# Shaping a minibinder for a PadR family protein

The starting design is a helical minibinder of 84 residues that lays its third helix across the target, a transcription regulator PadR N-terminal domain-containing protein from Chloroflexota. Every structure and binding effect described here is computed, not measured.

Target sequence: MGTWPEQHWAFGGRRFSPWHQGVDAFNPFVASLLSKGGGLLPLYVMHLLSEEPRYGNEVMDLIAVRTGGQWMANPGAIYPLMNVLEQQGLIEGEWPDPRKRTIRIYKLTDDGQQEMERLKAIVRPKLEEAIEVLQVMARDLNGHEGEKAGPDEVIYL

Starting design: GAEAYVREELERIRRVARQAAREGDPEEAREILEEAEEQAREFLEALRSGADPQRVVDDVTLAAFGARMSLYLVIYAGRQARAQ

Folding the sequences together gives this model.
């Protein structure tokens, strides 16, 4: 398993350190974990579009709602990402009203569906491994040293 | 095999990085490429040390997707700046 560089904005430098900046509106620890390598945000966007066609602002809103505000996509990242995904043929947009070119709805293409499913199969077990590690650490730091949380158990921090 | 796959994915990243250096911020493109080069060396070393080839292929697939998406964003940003 490769490791991500320590110079990633989420883990290095005071400019992006979640411990030293008053970052509001989302959990920067969660955001940094899920933004590592630049790959999870594109995958999650494709997932949301696989559920149904959506407007770009809906995608941003859904990310925030589904994570309880813990991960809020930056508008300056989301719209360029939507354009890149479309240019790569993974999503496609259309104008619901051809006379109103300011409102664009997106859906996953067949190629996008295939790529999303391939990436999900790789990411799922890695996410499960990461969750297990975080649960051990959370219990240890909360004073439940050595205990393993059951599948349905909630760990309070 | 898996070693050839690693080299092929790295070469794809190199091509996108050259485009990103021409059309976007060359320092950002260089940093993304340097990370990809380092990861490729680690993947090749893991294979030579007996790592499971399928696990390496999966890891390379994910890492390469992320690297290319980052480079495409560098290209996008450069194109937006020139379209003004």
């Amino acid at each position: 398993m490769g490791t991500w560089p320590e110079q990633h904005w989420a883990f290095g430098g005071r400019r992006f350190s979640p411990w030293h900046q008053g970052v509001d509106a989302f959990n920067p620890f969660v955001a940094s974990l899920l933004s590592k390598g630049g790959g999870l945000l594109p995958l999650y966007v494709m997932h949301l579009l696989s559920e149904e066609p959506r407007y770009g602002n809906e995608v941003m809103d859904l990310i925030a709602v589904r994570t309880g505000g813990q991960w809020m996509a930056n508008p300056g990242a989301i719209y360029p990402l939507m354009n890149v995904l479309e240019q790569q043929g993974l999503i496609e947009g259309e104008w619901p009203d051809p006379r109103k070119r300011t409102i664009r709805i997106y859906k996953l293409t067949d190629d996008g569906q295939q790529e999303m499913e391939r990436l999900k199969a790789i990411v799922r077990p890695k996410l499960e491994e990461a969750i297990e590690v975080l649960q051990v650490m959370a219990r240890d730091l909360n004073g439940h040293e050595g205990e393993k949380a059951g599948p349905d158990e909630v760990i309070y921090l | 095999g898996a070693e050839a796959y690693v080299r092929e994915e790295l070469e794809r990243i190199r091509r996108v990085a050259r485009q990103a250096a021409r059309e976007g911020d060359p320092e950002e493109a260089r940093e993304i490429l340097e990370e990809a080069e380092e990861q490729a060396r680690e993947f090749l070393e893991a294979l030579r040390s007996g790592a499971d080839p399928q696990r390496v292929v999966d890891d390379v697939t994910l890492a390469a997707f992320g690297a290319r998406m980052s480079l495409y964003l560098v290209i996008y940003a450069g194109r937006q700046a020139r379209a003004q």

At one end of that helix, the binder's Arg55 and Asp59 form salt bridges with the target's Glu129 and Lys126, while Asp58, Thr61 and Leu62 gather around target Ile122. In the middle, binder Phe65 and Met69 cover a hydrophobic patch around target Pro42. Farther along, binder Tyr72, Leu73 and Tyr76 follow the target helix that carries Pro80, Val84 and Gln88.

## Tyr5Trp

Would Tyr5Trp make a stronger or weaker binder?

Prediction: Neither. It is comparable, so the starting design remains the working design, the best so far.

On the binder's first helix, Tyr5 hydrogen bonds to target Arg118. Tryptophan lacks the hydroxyl and only grazes that residue. The binder shifts: its Arg68 gains a salt bridge with target Glu115, and its Tyr72 meets target Gln87 but loses a hydrogen bond to Gln88. These changes may cancel out.

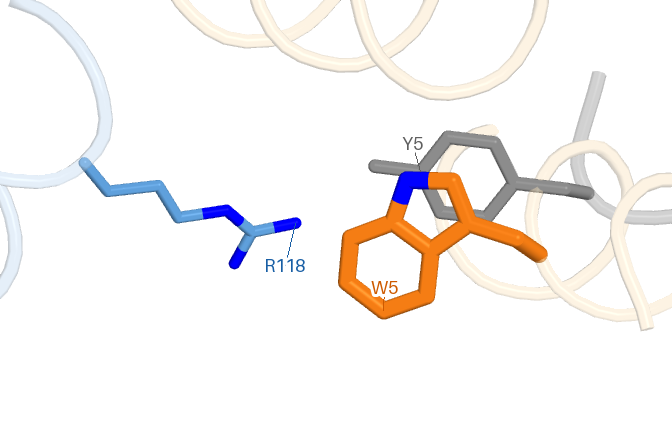
Tyr5Trp near target Arg118, with the old side chain in gray, the new one in orange and the target residue in blue. Only one of the repeated predictions is pictured each time, with dashes for its possible hydrogen bonds; the discussion ignores those that don't recur across predictions.

## Glu35Ile

With Glu35Ile, does the binder hold the target any differently?

Prediction: Not really, and the mutation is left behind.

Position 35 lies on the binder's second helix, where neither the charged glutamate nor the hydrophobic isoleucine makes lasting contact with the target, although the pose moves.

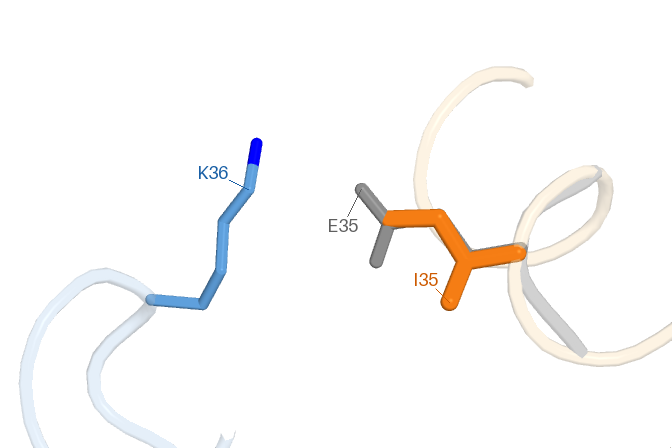
Glu35Ile and target Lys36, with the old binder overlaid on the new pose.

## Gln39Asp

Is binding lost with Gln39Asp?

Prediction: No, it is preserved. The working design keeps Gln39.

This second-helix glutamine has no stable partner, whereas aspartate forms a salt bridge with target Arg15 in a shifted pose. Pairing charges means stripping some of their water, which may offset the attraction.

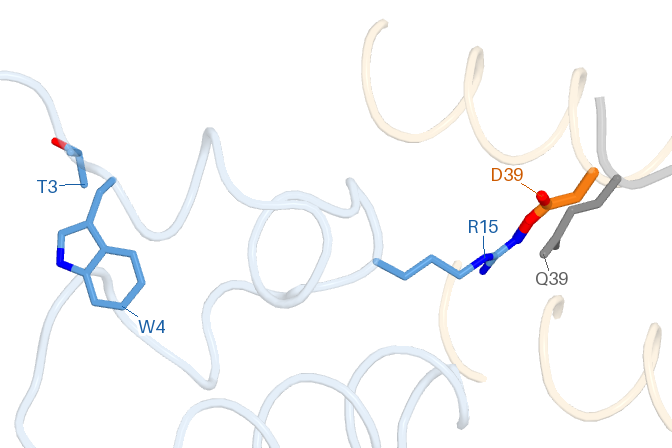
Gln39Asp with target Thr3, Trp4 and Arg15.

## Arg79Glu

Does Arg79Glu give a stronger or weaker binder?

Prediction: Stronger. Glu79 enters the working design.

Late in the binder's third helix, Arg79 makes no consistent contact. Glutamate reverses the charge and, as the binder resettles, just brushes target Gln87. So light a touch does not explain the gain.

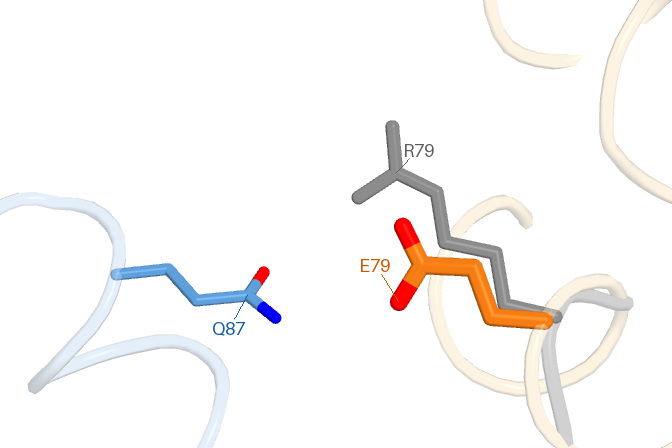
Arg79Glu beside target Gln87.

## Met69Val

If we swap in Met69Val, does the binder's hold change?

Prediction: Yes, it loosens, so Met69 stays.

Both side chains rest against target Pro42 in the middle of the interface, but valine is shorter, branched and less suited to a helix, so it may fit less well. Binder Tyr72 also loses its hydrogen bond to target Gln88, though the Tyr5Trp design tolerates that loss.

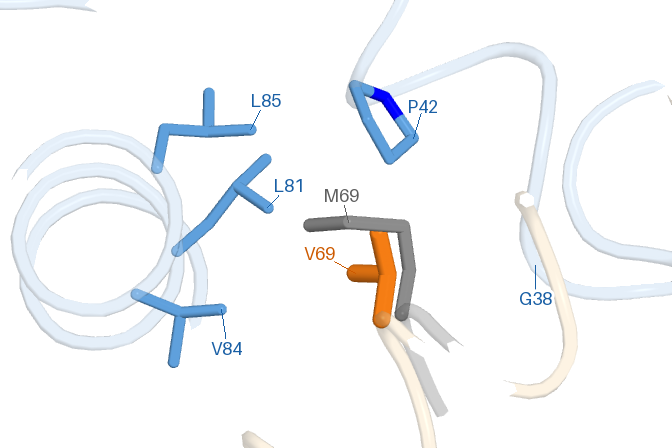
Met69Val among target Gly38, Pro42, Leu81, Val84 and Leu85.

## Phe65Lys

Does Phe65Lys cost any binding?

Prediction: Yes, binding declines sharply, and the mutation is dropped.

Binder Phe65 nestles against target Gly39, Pro42, Met46 and Leu119. Lysine trades all of that for a salt bridge with target Glu115, probably poor compensation for uncovering a hydrophobic patch. The pose shifts too: binder Met69 reaches target Leu81, while binder Tyr5 and Tyr72 lose their hydrogen bonds to the target.

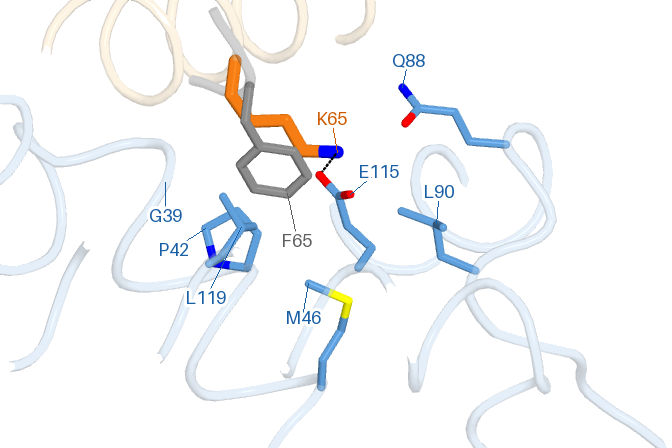
Phe65Lys with target residues including Pro42, Met46, Glu115 and Leu119.

## Met69Arg

Would you call the Met69Arg design stronger or weaker?

Prediction: Much weaker. The working design keeps methionine.

Like methionine, arginine lies against target Pro42, but the binder moves and its Tyr72 no longer hydrogen bonds to target Gln88. The likely trouble is a charge in largely nonpolar surroundings. Together with valine, this suggests that position 69 needs both reach and hydrophobicity.

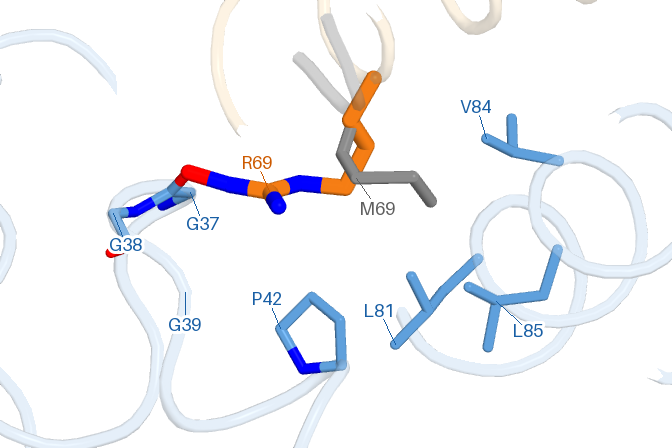
Met69Arg with target residues including Pro42, Leu81, Val84 and Leu85.

## Tyr76Ile

Does Tyr76Ile alter the binder's grip?

Prediction: Yes, it loses much of its hold, and this design is set aside.

Toward the end of the binder's third helix, Tyr76 covers target Pro80, Asn83 and Val84. With isoleucine, the binder cannot be placed reliably on the target, so there are no new contacts to interpret.

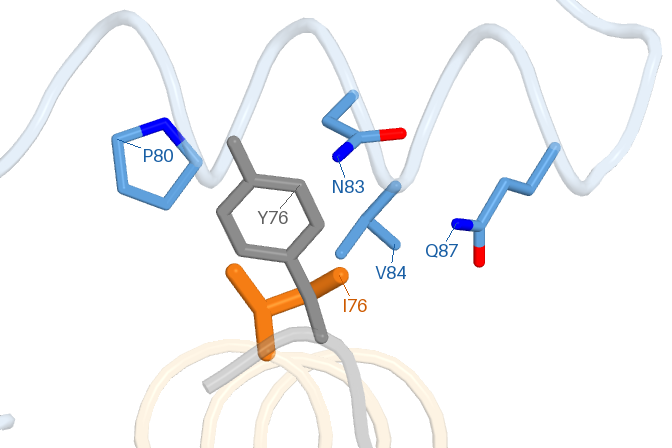
Tyr76Ile with target Pro80, Asn83, Val84 and Gln87.

## Tyr76Glu

Is binding lost with Tyr76Glu?

Prediction: No, it is gained. Glu76 joins Glu79 in the working design.

Glutamate keeps tyrosine's packing against target Pro80, Asn83 and Val84 and adds hydrogen bonds to Asn83 and Gln87. A carboxylate is a good acceptor for such amide side chains, which plausibly explains the improvement.

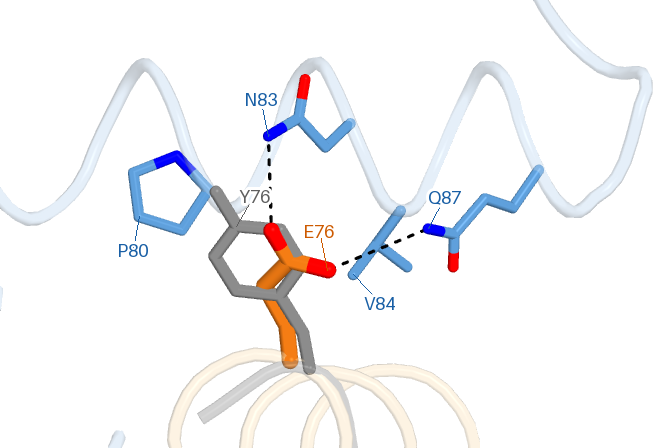
Tyr76Glu with target Pro80, Asn83, Val84 and Gln87.

## Glu31Lys

Would Glu31Lys strengthen or weaken the binder?

Prediction: Neither. It is comparable, and Glu31 remains.

This second-helix position has no persistent target contact with either charge. Binder Glu76 slips away from target Val84, apparently at little cost.

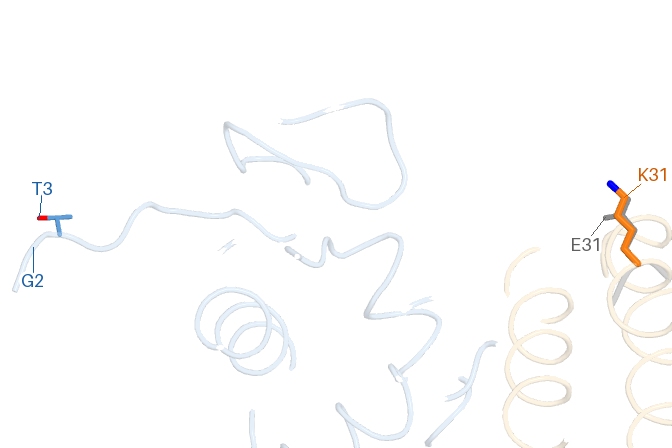
Glu31Lys with target Gly2 and Thr3.

## Phe65Trp

If we swap in Phe65Trp, does the binder hold on differently?

Prediction: Yes, it holds on better. Trp65 is carried forward.

Tryptophan retains phenylalanine's contacts with target Gly39, Pro42, Met46 and Leu119, extends to Leu90 and hydrogen bonds to the backbone of Gly39. The larger ring appears to fill the hydrophobic patch more fully while offering an NH donor that phenylalanine lacks.

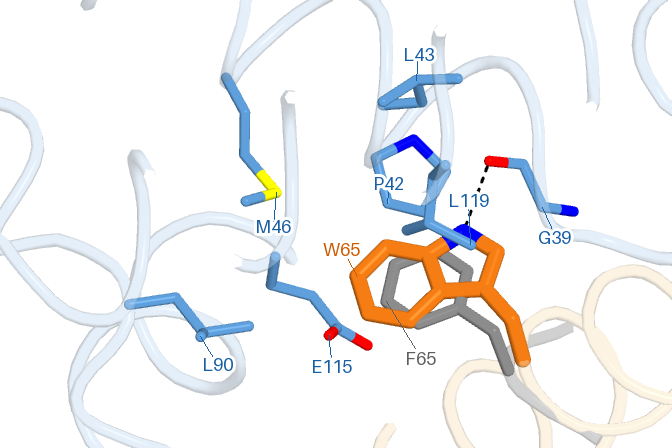
Phe65Trp with target residues including Gly39, Pro42, Met46, Leu90 and Leu119.

## Gly66His

Does binding suffer with Gly66His?

Prediction: Yes, it declines, so Gly66 stays.

Binder Gly66 skims the target loop of Gly37, Gly38 and Gly39, and histidine also touches it only lightly. Next door, binder Trp65 gains contact with target Glu115 but loses both its packing and its hydrogen bond with Gly39. The added bulk probably unseats the tryptophan.

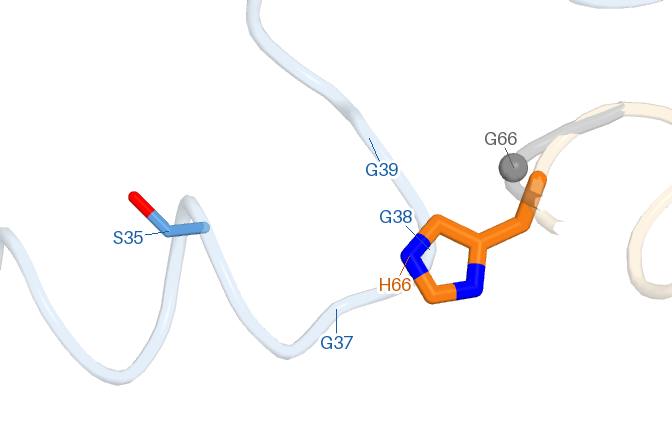
Gly66His with target Ser35, Gly37, Gly38 and Gly39.

## Thr61Glu

Is the binder stronger or weaker with Thr61Glu?

Prediction: Weaker. The working design keeps Thr61.

This third-helix threonine sits against target Ile122. Glutamate keeps that contact and adds packing and a salt bridge with target Arg118, so the contacts do not explain the decline. Partly burying a charge beside isoleucine is one possible cost.

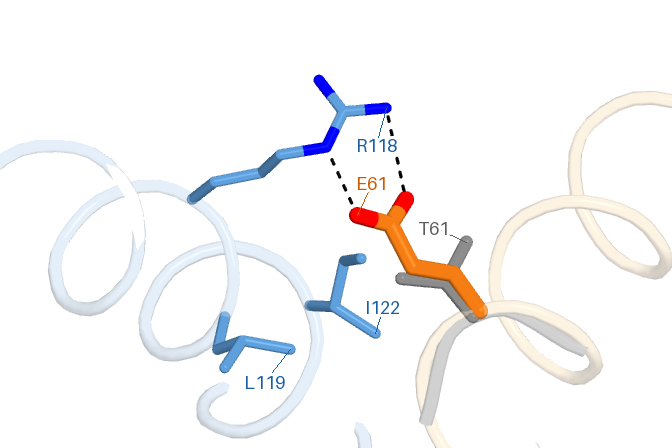
Thr61Glu with target Arg118, Leu119 and Ile122.

## Leu73Trp

Does Leu73Trp change how well the binder holds on?

Prediction: Yes, its hold weakens, and Leu73 is retained.

Binder Leu73 fits against target Pro80, Leu81 and Val84. Tryptophan instead meets Gln7, His8 and Trp9 near the target's N-terminus, hydrogen bonding to the backbone of Gln7. The ring may be too large for leucine's site, and its new partners seem a poor substitute.

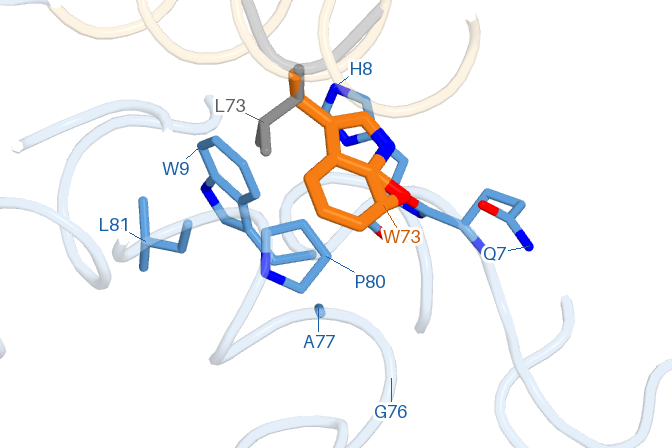
Leu73Trp with target residues including Gln7, His8, Trp9, Pro80 and Leu81.

## Tyr72Ile

Is any binding lost with Tyr72Ile?

Prediction: Yes, a great deal. Tyr72 stays.

Binder Tyr72 lies across target Val84 and Gln88 and hydrogen bonds to the latter. Isoleucine reaches only Val84, and binder Glu76 also stops packing against target Asn83. Since the Tyr5Trp design manages without that hydrogen bond, the ring's broad packing probably matters as well.

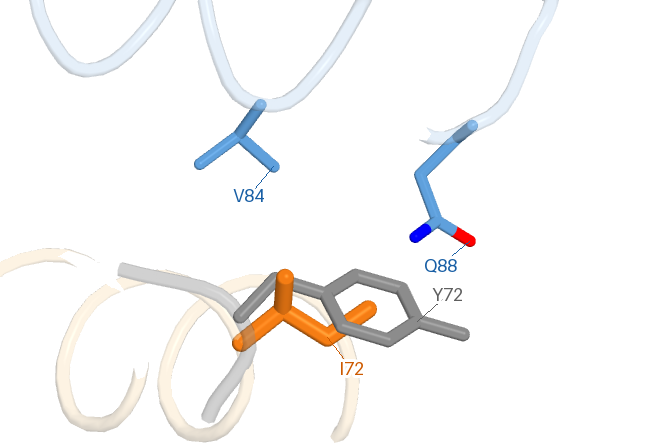
Tyr72Ile beside target Val84 and Gln88.

## Glu76Ile

Would Glu76Ile leave the binder stronger or weaker?

Prediction: Far weaker. The working design keeps Glu76.

Isoleucine still contacts target Pro80, Asn83 and Val84, but cannot make glutamate's hydrogen bonds to Asn83 and Gln87. It also fares far worse than tyrosine, which lacks those bonds, so its short, branched, wholly nonpolar side chain may itself suit this site poorly.

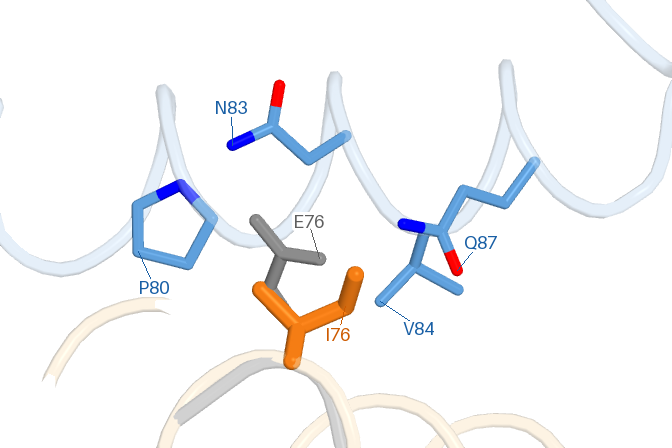
Glu76Ile with target Pro80, Asn83, Val84 and Gln87, the old binder overlaid on the new pose.

## The final design

The best design combines Phe65Trp, Tyr76Glu and Arg79Glu. It is predicted to bind far better than the starting design, with a confidently modelled interface.

Final sequence: GAEAYVREELERIRRVARQAAREGDPEEAREILEEAEEQAREFLEALRSGADPQRVVDDVTLAAWGARMSLYLVIEAGEQARAQ

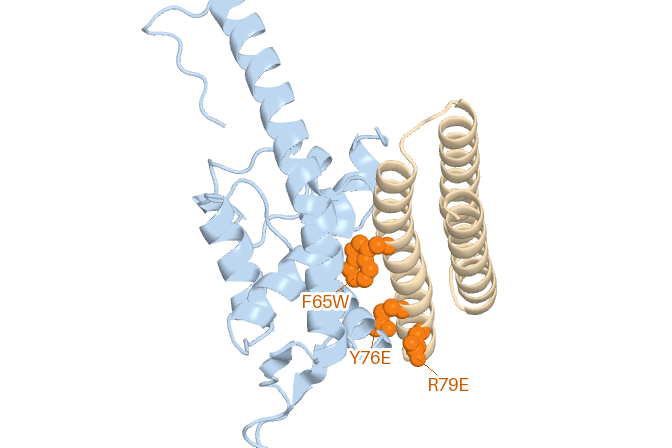
The final complex, with the target in pale blue, the binder in pale orange and the mutated side chains as orange spheres.

## What this target wants

The predictions favor an interface carried by the binder's third helix, with a hydrophobic center. Tryptophan at 65 covers the target patch around Pro42, Met46 and Leu119 and bonds to the Gly39 backbone. Nearby, the favored binder residues are a tiny glycine at 66, a flexible methionine at 69 and a medium-sized leucine at 73.

On either side, they favor a mix of packing and polar pairing. Binder Tyr72 suits target Val84 and Gln88, Glu76 suits target Asn83 and Gln87, and Glu79 helps for less clear reasons. At the other end, binder Asp58, Thr61 and Leu62 pack around target Ile122 and Val123, while binder Arg55 and Asp59 supply salt bridges, though only Thr61 is varied in this group.

The predictions argue against positive charge at 65 or 69, valine at 69, isoleucine at 72 or 76, extra bulk at 66 or 73, and glutamate at 61. A new salt bridge is not enough by itself: the best-explained predicted gains keep the existing packing and add hydrogen bonding to it.